Nanobody design against Treponema BamD

The target is outer membrane protein assembly factor BamD (BamD/ComL family) from Treponema.

Target sequence: MKVTSIKKIFITLALAAVFASCASTPKEIPQDLTAQELIQKGQTEFENGRYKASLRYYNAVTERFAGEPAVYVEATYEIGHLFMKQKKYDKAEAVFQDLIDLYAAAQPGTLPGSYRKLSELEMEKIQAKKQ

Starting nanobody, numbered sequentially along the chain: QVQLVESGGRLVQTGGSLRLSCAASGDTSGTIIMGWFRQAPGKEREFVAAILGRTGFTYYADSVAGRFTISRDNAKNTVALQMNSLKPEDTAIYYCAAVVRLPSGPIVYYWGQGTQVTVSS

Predicted complex (target, then binder):
């Protein structure tokens, strides 16, 4: 099932009440972007070293597309990977462990399998860094 | 052992809003996920929403995404479900759930007794 424009319309109306600040107005993430477009923009910001912007895009995926398991776990994994690149190992560990726990609680076949193993591998890297 | 007590279920009109609350007590130290499930008459219990224990990230069933919001208050050991734009098909008994990893390793679900939500036309 596709994420529809109806949710985007409601979020857009709420954002219309946002007021400009004196220093700068935060860049708004368009409400009509698809999950794949948001992931691509997150990856682009990540590749350019703009980690705050990358995180904003991945958070938009997990918030706007929480009902689509495949994109949810992908975006969540990338948030953990973002923290790894910033050497924020405690935050990365929380993300990867939550993903592993989500897979343990989920019914078999409801989540894409690759992100469980990838998260386990990242946890091993984190434990090695703490030694 | 975790004990869960739901509250807030009642009759509301279509398009209305309702907030459910779930108080957790007992040994909550092994809790990895908190969430809500629901069971309509003649149907199997289905997932509604979850909040992950470490990050607080949320996850929703497609049928409720954008209308329902799960939240957590760790100071009060409570989890809430804000339900907006309610539809007759949201009529169900709503159950709070805690997913717990036991020290021995297994995953166990703990359930509340449920709270009835009825959405009239």
């Amino acid at each position: 099932m596709k994420v529809t424009s109806i949710k985007k319309i409601f979020i857009t109306l709420a954002l219309a009440a946002v007021f400009a600040s004196c220093a700068s107005t935060p860049k708004e993430i368009p409400q009509d972007l698809t999950a794949q477009e948001l992931i691509q923009k997150g990856q682009t910001e990540f590749e350019n070293g703009r980690y705050k912007a990358s995180l904003r895009y991945y958070n938009a995926v997990t918030e706007r597309f929480a009902g689509e398991p495949a994109v949810y776990v992908e975006a969540t994994y990338e948030i953990g990977h973002l923290f790894m690149k910033q050497k924020k190992y405690d935050k990365a560990e929380a993300v990867f462990q939550d993903l592993i726990d989500l897979y343990a609680a989920a019914q078999p076949g409801t989540l894409p399998g690759s992100y469980r193993k990838l998260s386990e591998l990242e946890m091993e890297k984190i434990q090695a860094k703490k030694q | 052992q975790v004990q869960l007590v739901e509250s807030g279920g009642r009759l509301v009109q279509t398009g209305g809003s309702l907030r459910l609350s779930c108080a957790a007590s007992g040994d909550t130290s092994g809790t990895i996920i908190m969430g809500w499930f629901r069971q309509a008459p003649g149907k199997e219990r289905e997932f509604v929403a979850a909040i992950l224990g470490r990050t607080g990230f949320t996850y929703y069933a497609d049928s409720v995404a954008g209308r329902f919001t799960i939240s957590r208050d760790n100071a009060k050991n409570t989890v809430a479900l804000q339900m907006n734009s309610l539809k007759p098909e949201d009529t169900a008994i709503y159950y709070c759930a805690a997913v717990v990893r036991l020290p021995s390793g297994p995953i166990v679900y703990y359930w509340g007794q449920g709270t009835q939500v009825t959405v009239s036309s």

All structures and binding effects here are model predictions, so experiments might show something different.

Variant 1. The starting design is the current lead, and the substitution is leucine in place of Gly53, a CDR2 residue that only brushes the target's Asp98. The predicted grip on the target loosens greatly. No reliable bound arrangement emerges, and the substitution is dropped. Glycine takes little room and allows backbone angles that other residues resist, so this spot probably needs its small size, its flexibility or both.

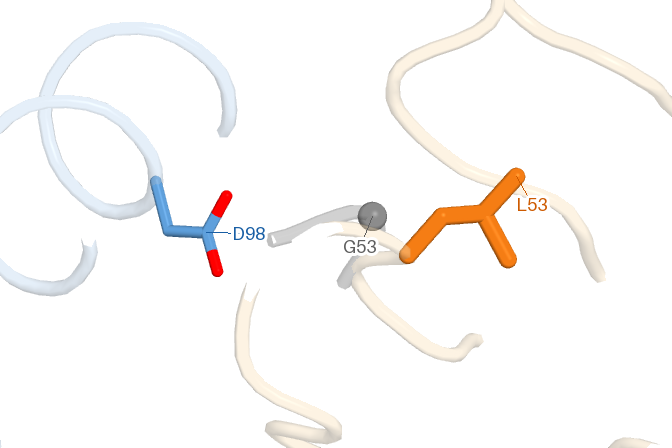
Leucine in place of Gly53, overlaid on the earlier design's pose near target Asp98, with the old residue gray, the new side chain orange and target residues blue. Only one of the repeated predictions is pictured each time, with dashes for its possible hydrogen bonds; the description keeps to bonds found in a majority of the models.

Variant 2. Serine goes in place of Gly53, beside the target's Asp98, and asparagine in place of Ile107, a CDR3 residue resting against the target's Ala104. The binder bearing both is predicted to fall far short of the current lead. Its position on the target is uncertain, and neither change is kept. Even serine may be too much at position 53, but asparagine also makes a nonpolar contact polar, and either could be responsible.

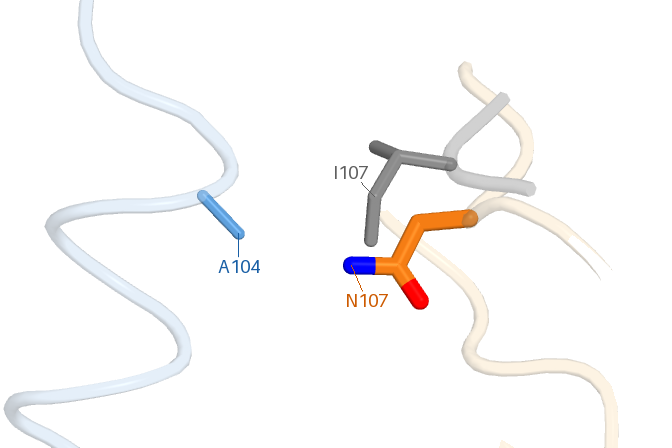
Asparagine in place of Ile107, overlaid on the earlier design's pose near target Ala104.

Variant 3. CDR2 receives serine in place of Thr55 and leucine in place of Phe57. Thr55 lies against the target's Ala94, Val95 and Asp98 and makes two hydrogen bonds to Asp98, one involving backbone, while Phe57 covers the target's Thr76, Ile79 and Val95. Predicted affinity is greatly diminished. The complex cannot be modelled with confidence, and the lead stands. Serine keeps threonine's hydroxyl but lacks its methyl group, and leucine is smaller than phenylalanine, so together they may leave too little nonpolar surface around the target's Val95.

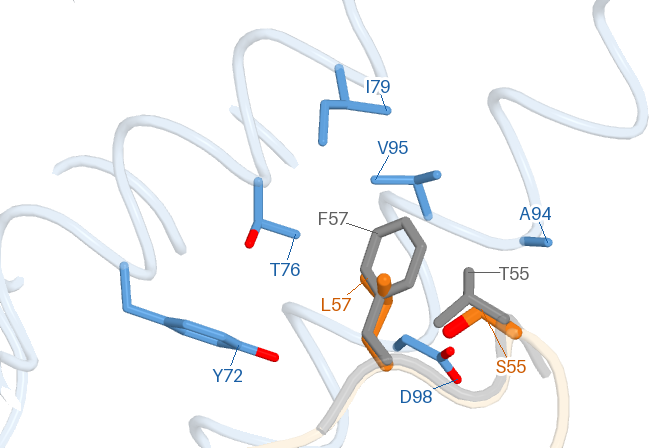
Serine in place of Thr55 and leucine in place of Phe57, overlaid on the earlier design's pose with target Tyr72, Thr76, Ile79, Ala94, Val95 and Asp98.

Variant 4. This variant has glutamine in place of Gly53, next to the target's Asp98, and serine in place of Tyr109, a CDR3 residue that hydrogen-bonds to the backbone of the target's Ala105. Computed binding goes down sharply. There is no dependable pose to inspect, and both are discarded. Glutamine may crowd the loop as leucine seems to, and serine is probably too short to reach where tyrosine does.

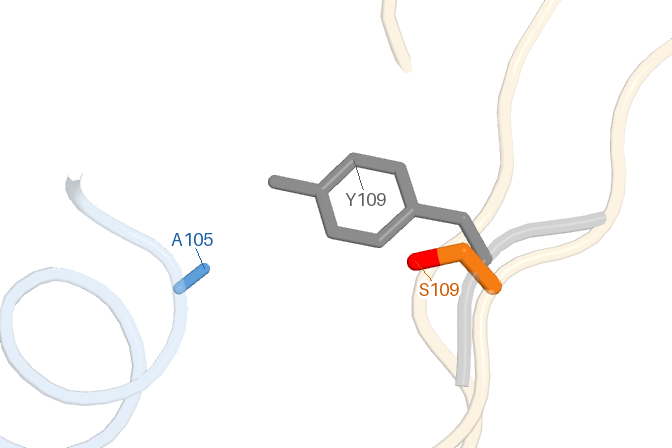
Serine in place of Tyr109, overlaid on the earlier design's pose near target Ala105.

Variant 5. The substitutions are valine in place of Ile32, which meets the target's Asp101 from CDR1, and proline in place of Thr58, which makes a backbone hydrogen bond to the target's Tyr72 from CDR2. The pair is predicted to be strongly stabilizing for binding, and this variant becomes the current lead. Both positions keep their contacts, while their surroundings shift. The binder's Tyr59 trades the target's Pro69 for Leu102, and framework residue Tyr60 gains a backbone-to-backbone hydrogen bond with the target's Ala66. The binder's Phe57 loses touch with the target's Val95. Proline restricts the backbone while leaving its carbonyl free to accept a hydrogen bond, so it may hold this stretch in a favorable shape, though the contribution of valine cannot be separated out.

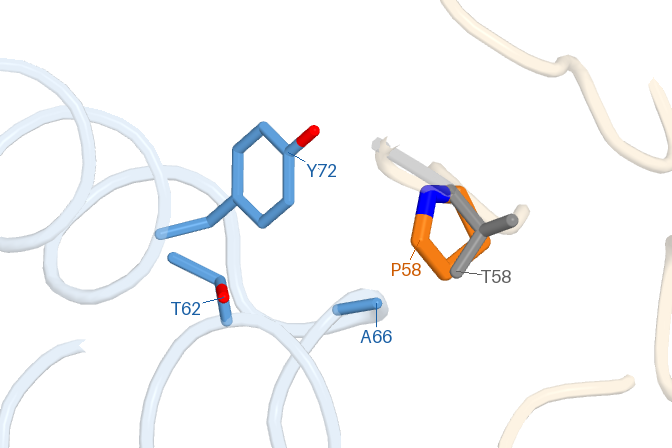
Proline in place of Thr58, with target Thr62, Ala66 and Tyr72.

Variant 6. Leucine goes in place of Ile33, which in the current lead sits against the target's Asp101 and Leu102, and alanine in place of Gly56, which grazes the target's Asp98. Taken together, they appear to disfavor predicted binding heavily. The binder finds no convincing placement, and neither is retained. Both changes look modest, but moving a side chain's branch point could spoil a close fit in CDR1, and adding a methyl group could strain the CDR2 turn.

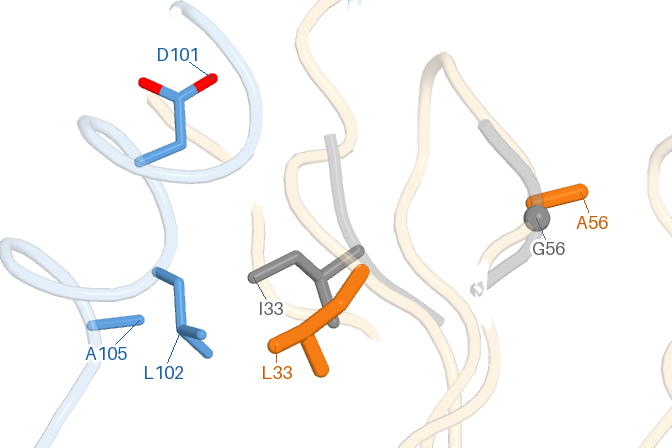
Leucine in place of Ile33 and alanine in place of Gly56, with target Asp101, Leu102 and Ala105.

Variant 7. The only substitution is leucine in place of Phe57, whose ring now rests on the target's Thr76 and Ile79. The modelled grip neither tightens nor loosens appreciably, and the lead keeps phenylalanine. Leu57 makes only light contact with the target's Thr62, Tyr72 and Thr76, so the ring's packing seems dispensable. This casts suspicion on Ser55 in variant 3, although that variant has a different background.

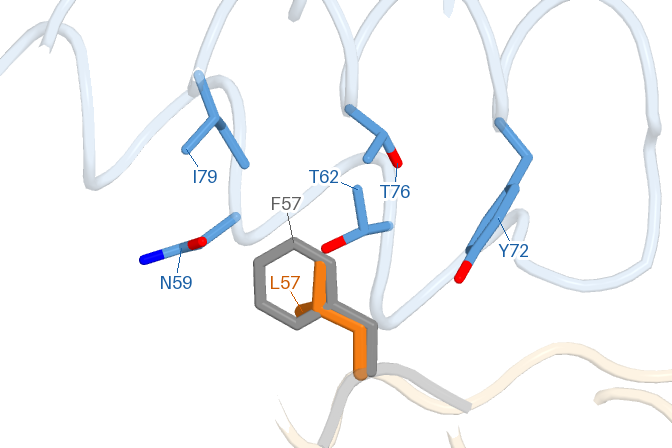
Leucine in place of Phe57, with target Asn59, Thr62, Tyr72, Thr76 and Ile79.

Variant 8. Leucine in place of Gly53 returns, now in the lead carrying Val32 and Pro58, where the glycine still just skims the target's Asp98. The binder bearing it is predicted to underperform the current lead by a wide margin. Again no trustworthy complex forms, and glycine stays. The same result in two backgrounds suggests a local constraint: a residue can make almost no contact and still matter for the shape of its loop.

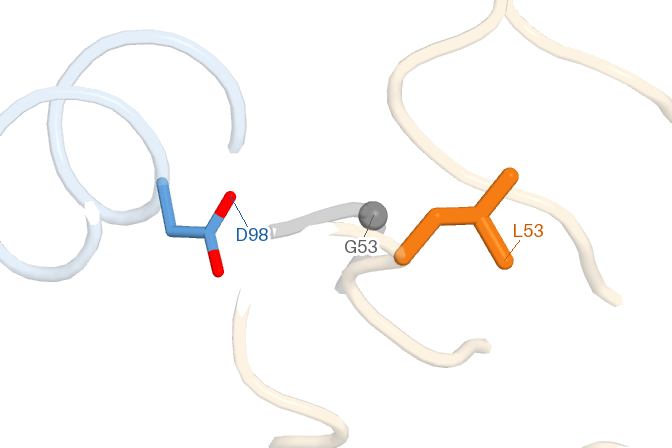
Leucine in place of Gly53, overlaid on the earlier design's pose beside target Asp98.

Variant 9. Here the change is leucine in place of Tyr109, the hydrogen-bonding partner of the target's Ala105 backbone. Expected affinity falls far below that of the current lead. The binding arrangement becomes uncertain, and tyrosine is kept. Leucine removes both the hydroxyl and the large flat ring, so this result alone cannot say which is missed.

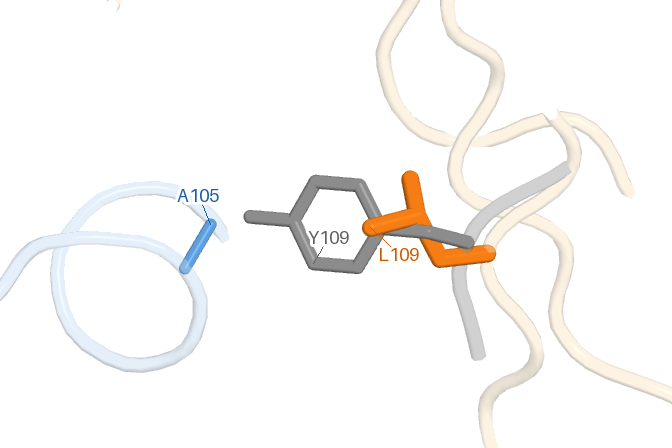
Leucine in place of Tyr109, overlaid on the earlier design's pose near target Ala105.

Variant 10. Glutamate goes in place of Pro58, whose backbone bonds to the target's Tyr72, and histidine in place of Tyr109, which bonds to the backbone of the target's Ala105. Predicted binding drops steeply, and the lead is unchanged. Glu58 preserves the backbone hydrogen bond, but His109 loses the bond to Ala105 and hardly reaches that residue. The cost may come from giving up proline's rigidity, from the smaller and more polar ring at position 109, or from both.

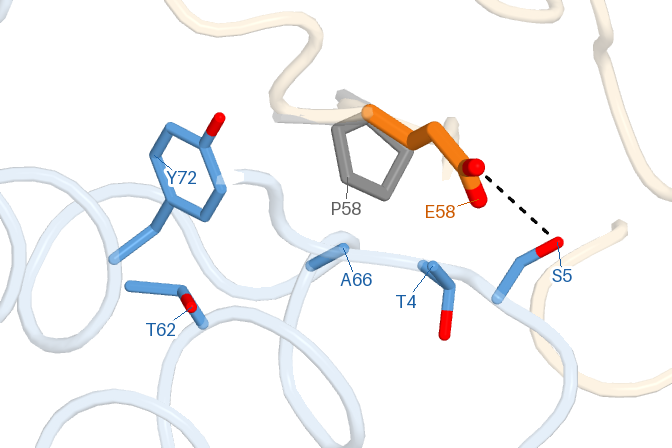
Glutamate in place of Pro58, with target Thr4, Ser5, Thr62, Ala66 and Tyr72.

Variant 11. CDR2 takes threonine in place of Arg54 and isoleucine in place of Tyr59. Arg54 lies along the target's Ala94, Gln97 and Asp98, with a backbone hydrogen bond to Asp98, and Tyr59 contacts the target's Tyr72 and Leu102. The computed verdict is strongly destabilizing for binding. No pose is well supported, so both are set aside. Threonine lacks arginine's reach and its positive charge near an acidic surface. Both new residues also branch close to the backbone, which may suit this loop poorly.

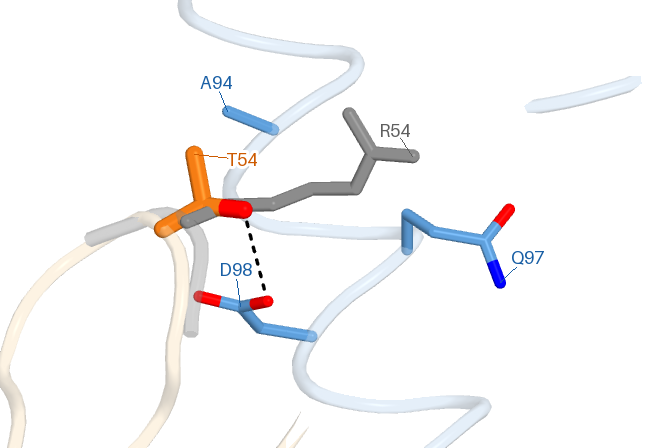
Threonine in place of Arg54, with target Ala94, Gln97 and Asp98.

Variant 12. This variant carries leucine in place of Tyr59, the residue lying against the target's Tyr72 and Leu102. Taken on its own, the substitution appears to favor predicted binding, and it joins the current lead. Leu59 touches the same two residues, so the contacts do not by themselves explain the gain. A compact, wholly nonpolar side chain may simply fit this hydrophobic patch more comfortably than tyrosine does.

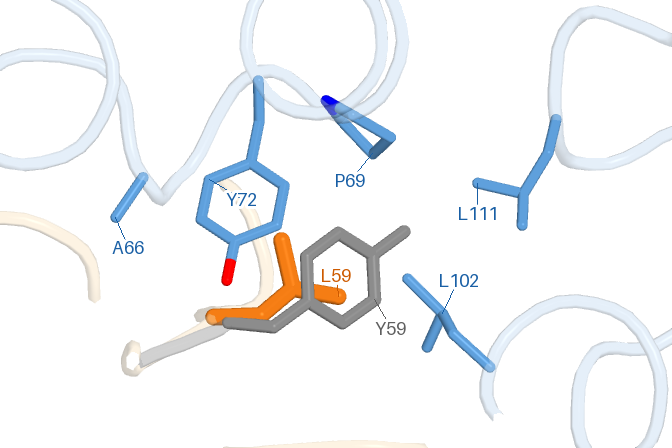
Leucine in place of Tyr59, with target Ala66, Pro69, Tyr72, Leu102 and Leu111.

Variant 13. The substitution is tyrosine in place of Leu52, a CDR2 residue that in the current lead nestles among the target's Tyr72, Asp98 and Leu102. The predicted grip loosens severely. The binder no longer settles into a credible pose, and leucine remains. With target residues already close around it, this position probably has no room for a long, rigid ring.

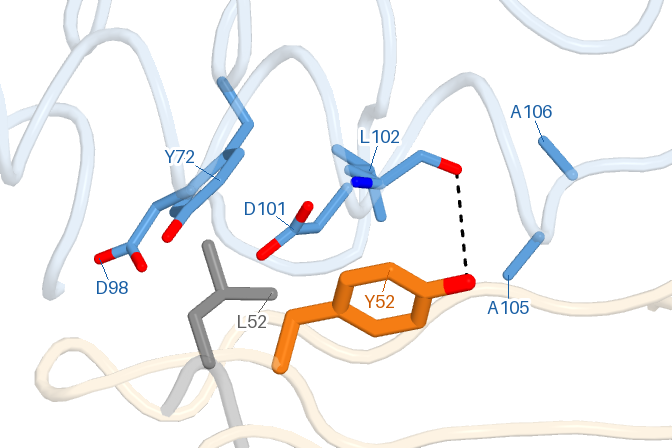
Tyrosine in place of Leu52, with target Tyr72, Asp98, Asp101, Leu102, Ala105 and Ala106.

Variant 14. Tyrosine goes in place of Arg54, which runs along the target's Ala94, Gln97 and Asp98, and methionine in place of Tyr109, which bonds to the backbone of the target's Ala105. The binder bearing this pair is predicted to perform far worse than the current lead, and neither change is kept. Tyr54 reproduces arginine's packing and backbone hydrogen bond, and the binder's Ile33 regains a contact with the target's Asp101, but Met109 has no lasting contact with the target. That loss is a plausible cause, as is the removal of a positive charge near the target's Asp98 and Asp101.

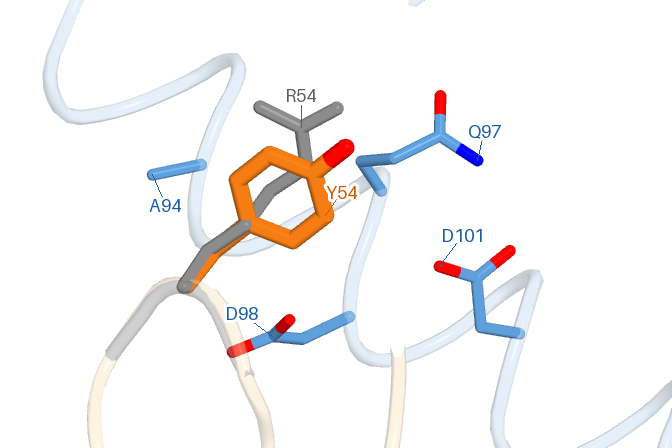
Tyrosine in place of Arg54, with target Ala94, Gln97, Asp98 and Asp101.

Variant 15. The changes are threonine in place of Leu52, amid the target's Tyr72, Asp98 and Leu102, and proline in place of Val99, which touches the target's Ala105 from the start of CDR3. Modelled affinity is much diminished. The complex is too uncertain to interpret, and the lead stands. Threonine may underfill the space that tyrosine seems to overfill, while proline removes a backbone NH and could distort the base of CDR3.

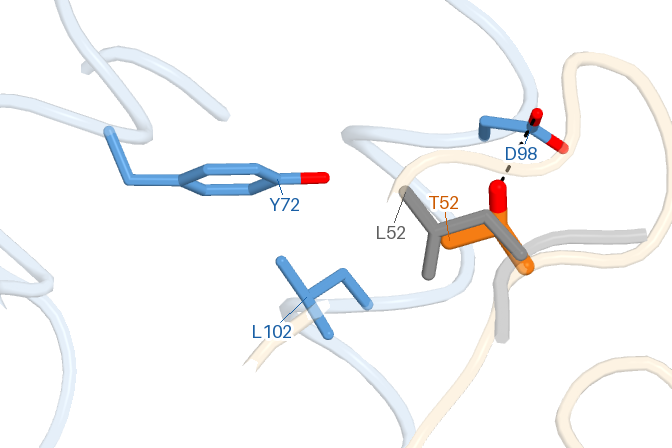
Threonine in place of Leu52, with target Tyr72, Asp98 and Leu102.

Variant 16. Leucine in place of Phe57, which rests on the target's Thr76 and Ile79, is combined with phenylalanine in place of Tyr109, which bonds to the backbone of the target's Ala105. Predicted binding goes up, and both substitutions enter the current lead. Leu57 again only skims the target's Thr62, Tyr72 and Thr76. Phe109 lies against Ala105 without the hydrogen bond, and the binder's Ile33 picks up the target's Asp101. Since leucine at position 109 fares badly and phenylalanine is accepted, the ring seems to matter more than the hydroxyl. Leu57 is neutral in variant 7, but that background lacks Leu59, so the gain cannot be assigned to Phe109 alone.

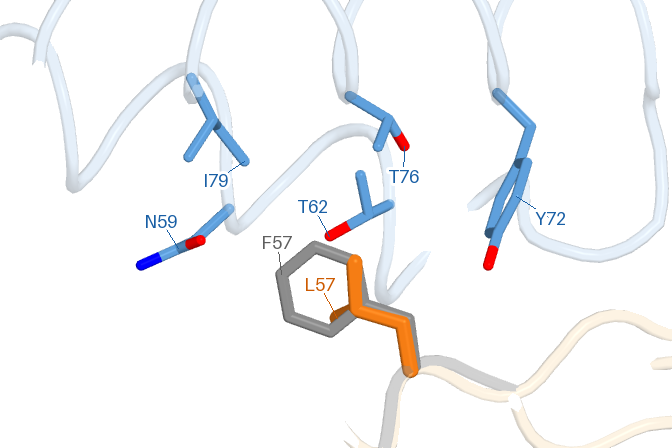
Leucine in place of Phe57, with target Asn59, Thr62, Tyr72, Thr76 and Ile79.

Variant 17. This variant has leucine in place of Gly53, at the edge of the target's Asp98, and threonine in place of Pro58, restoring the original residue at the backbone bond to the target's Tyr72. The combination is computed to be highly destabilizing for binding. It yields no reliable docked structure and is dropped. Leu53 alone has this effect in variants 1 and 8, so little can be learned here about position 58.

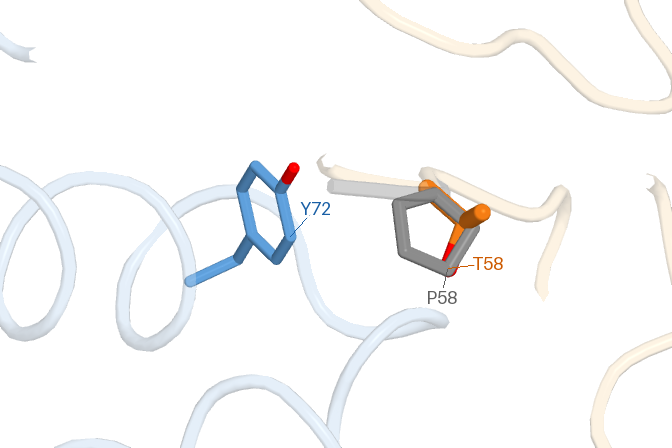
Threonine in place of Pro58, overlaid on the earlier design's pose near target Tyr72.

Variant 18. Two original residues return: phenylalanine in place of Leu57, which lightly touches the target's Thr62, Tyr72 and Thr76, and tyrosine in place of Leu59, which contacts the target's Tyr72 and Leu102. Together they appear to disfavor predicted binding strongly, and both leucines stay. Phe57 recovers its packing with the target's Thr76 and Ile79, and Tyr59 keeps both partners, so the contacts do not account for the decline. The result agrees with the preference for Leu59 in variant 12, and shows that fuller contact need not mean better predicted binding.

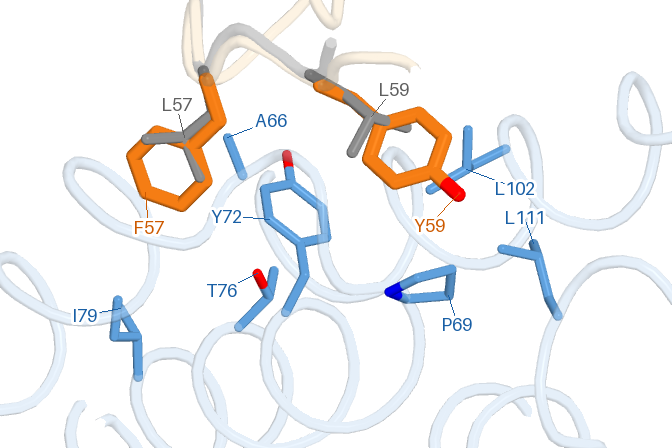
Tyrosine in place of Leu59 and phenylalanine in place of Leu57, with target Ala66, Pro69, Tyr72, Thr76, Ile79, Leu102 and Leu111.

The best design overall is variant 16, which carries Val32, Leu57, Pro58, Leu59 and Phe109. Its interface is modelled with confidence, and it is predicted to bind far better than the starting nanobody.

Final sequence: QVQLVESGGRLVQTGGSLRLSCAASGDTSGTVIMGWFRQAPGKEREFVAAILGRTGLPLYADSVAGRFTISRDNAKNTVALQMNSLKPEDTAIYYCAAVVRLPSGPIVFYWGQGTQVTVSS

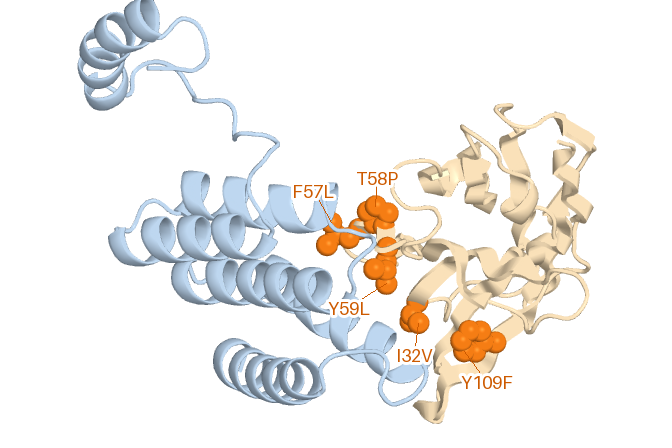
The whole final complex, with the target pale blue, the binder pale orange and the side chains that differ from the start as orange spheres.

Against this target, the predictions favor a binder that engages the helical surface from Ala94 to Ala105 with both polar and nonpolar groups. The target's acidic Asp98 and Asp101 are met by positive charge and hydrogen bonds: in the final model, the binder's Arg54 forms salt bridges with both, its Arg101 pairs with Asp101, and its Thr55 hydrogen-bonds to Asp98. The target's Tyr72 and Leu102 suit medium-sized aliphatic side chains, supplied by the binder's Leu59 and Leu52, with Ile33 also against Leu102 and Val32 against Asp101. The binder's Pro58 and Tyr60 add backbone hydrogen bonds to the target's Tyr72 and Ala66. The target's Ala104 and Ala105 are covered by the binder's nonpolar Ile107, Val99 and Phe109, with a six-membered aromatic ring favored at position 109. Position 57 needs no such ring.

The clearest things to avoid in the binder, by these predictions, are a bulky residue in place of Gly53, tyrosine at position 52 and leucine at position 109. Changes to Ile33, Arg54, Thr55, Gly56, Val99 and Ile107 fare poorly only in pairs, so the predictions favor keeping those residues without establishing that each is essential.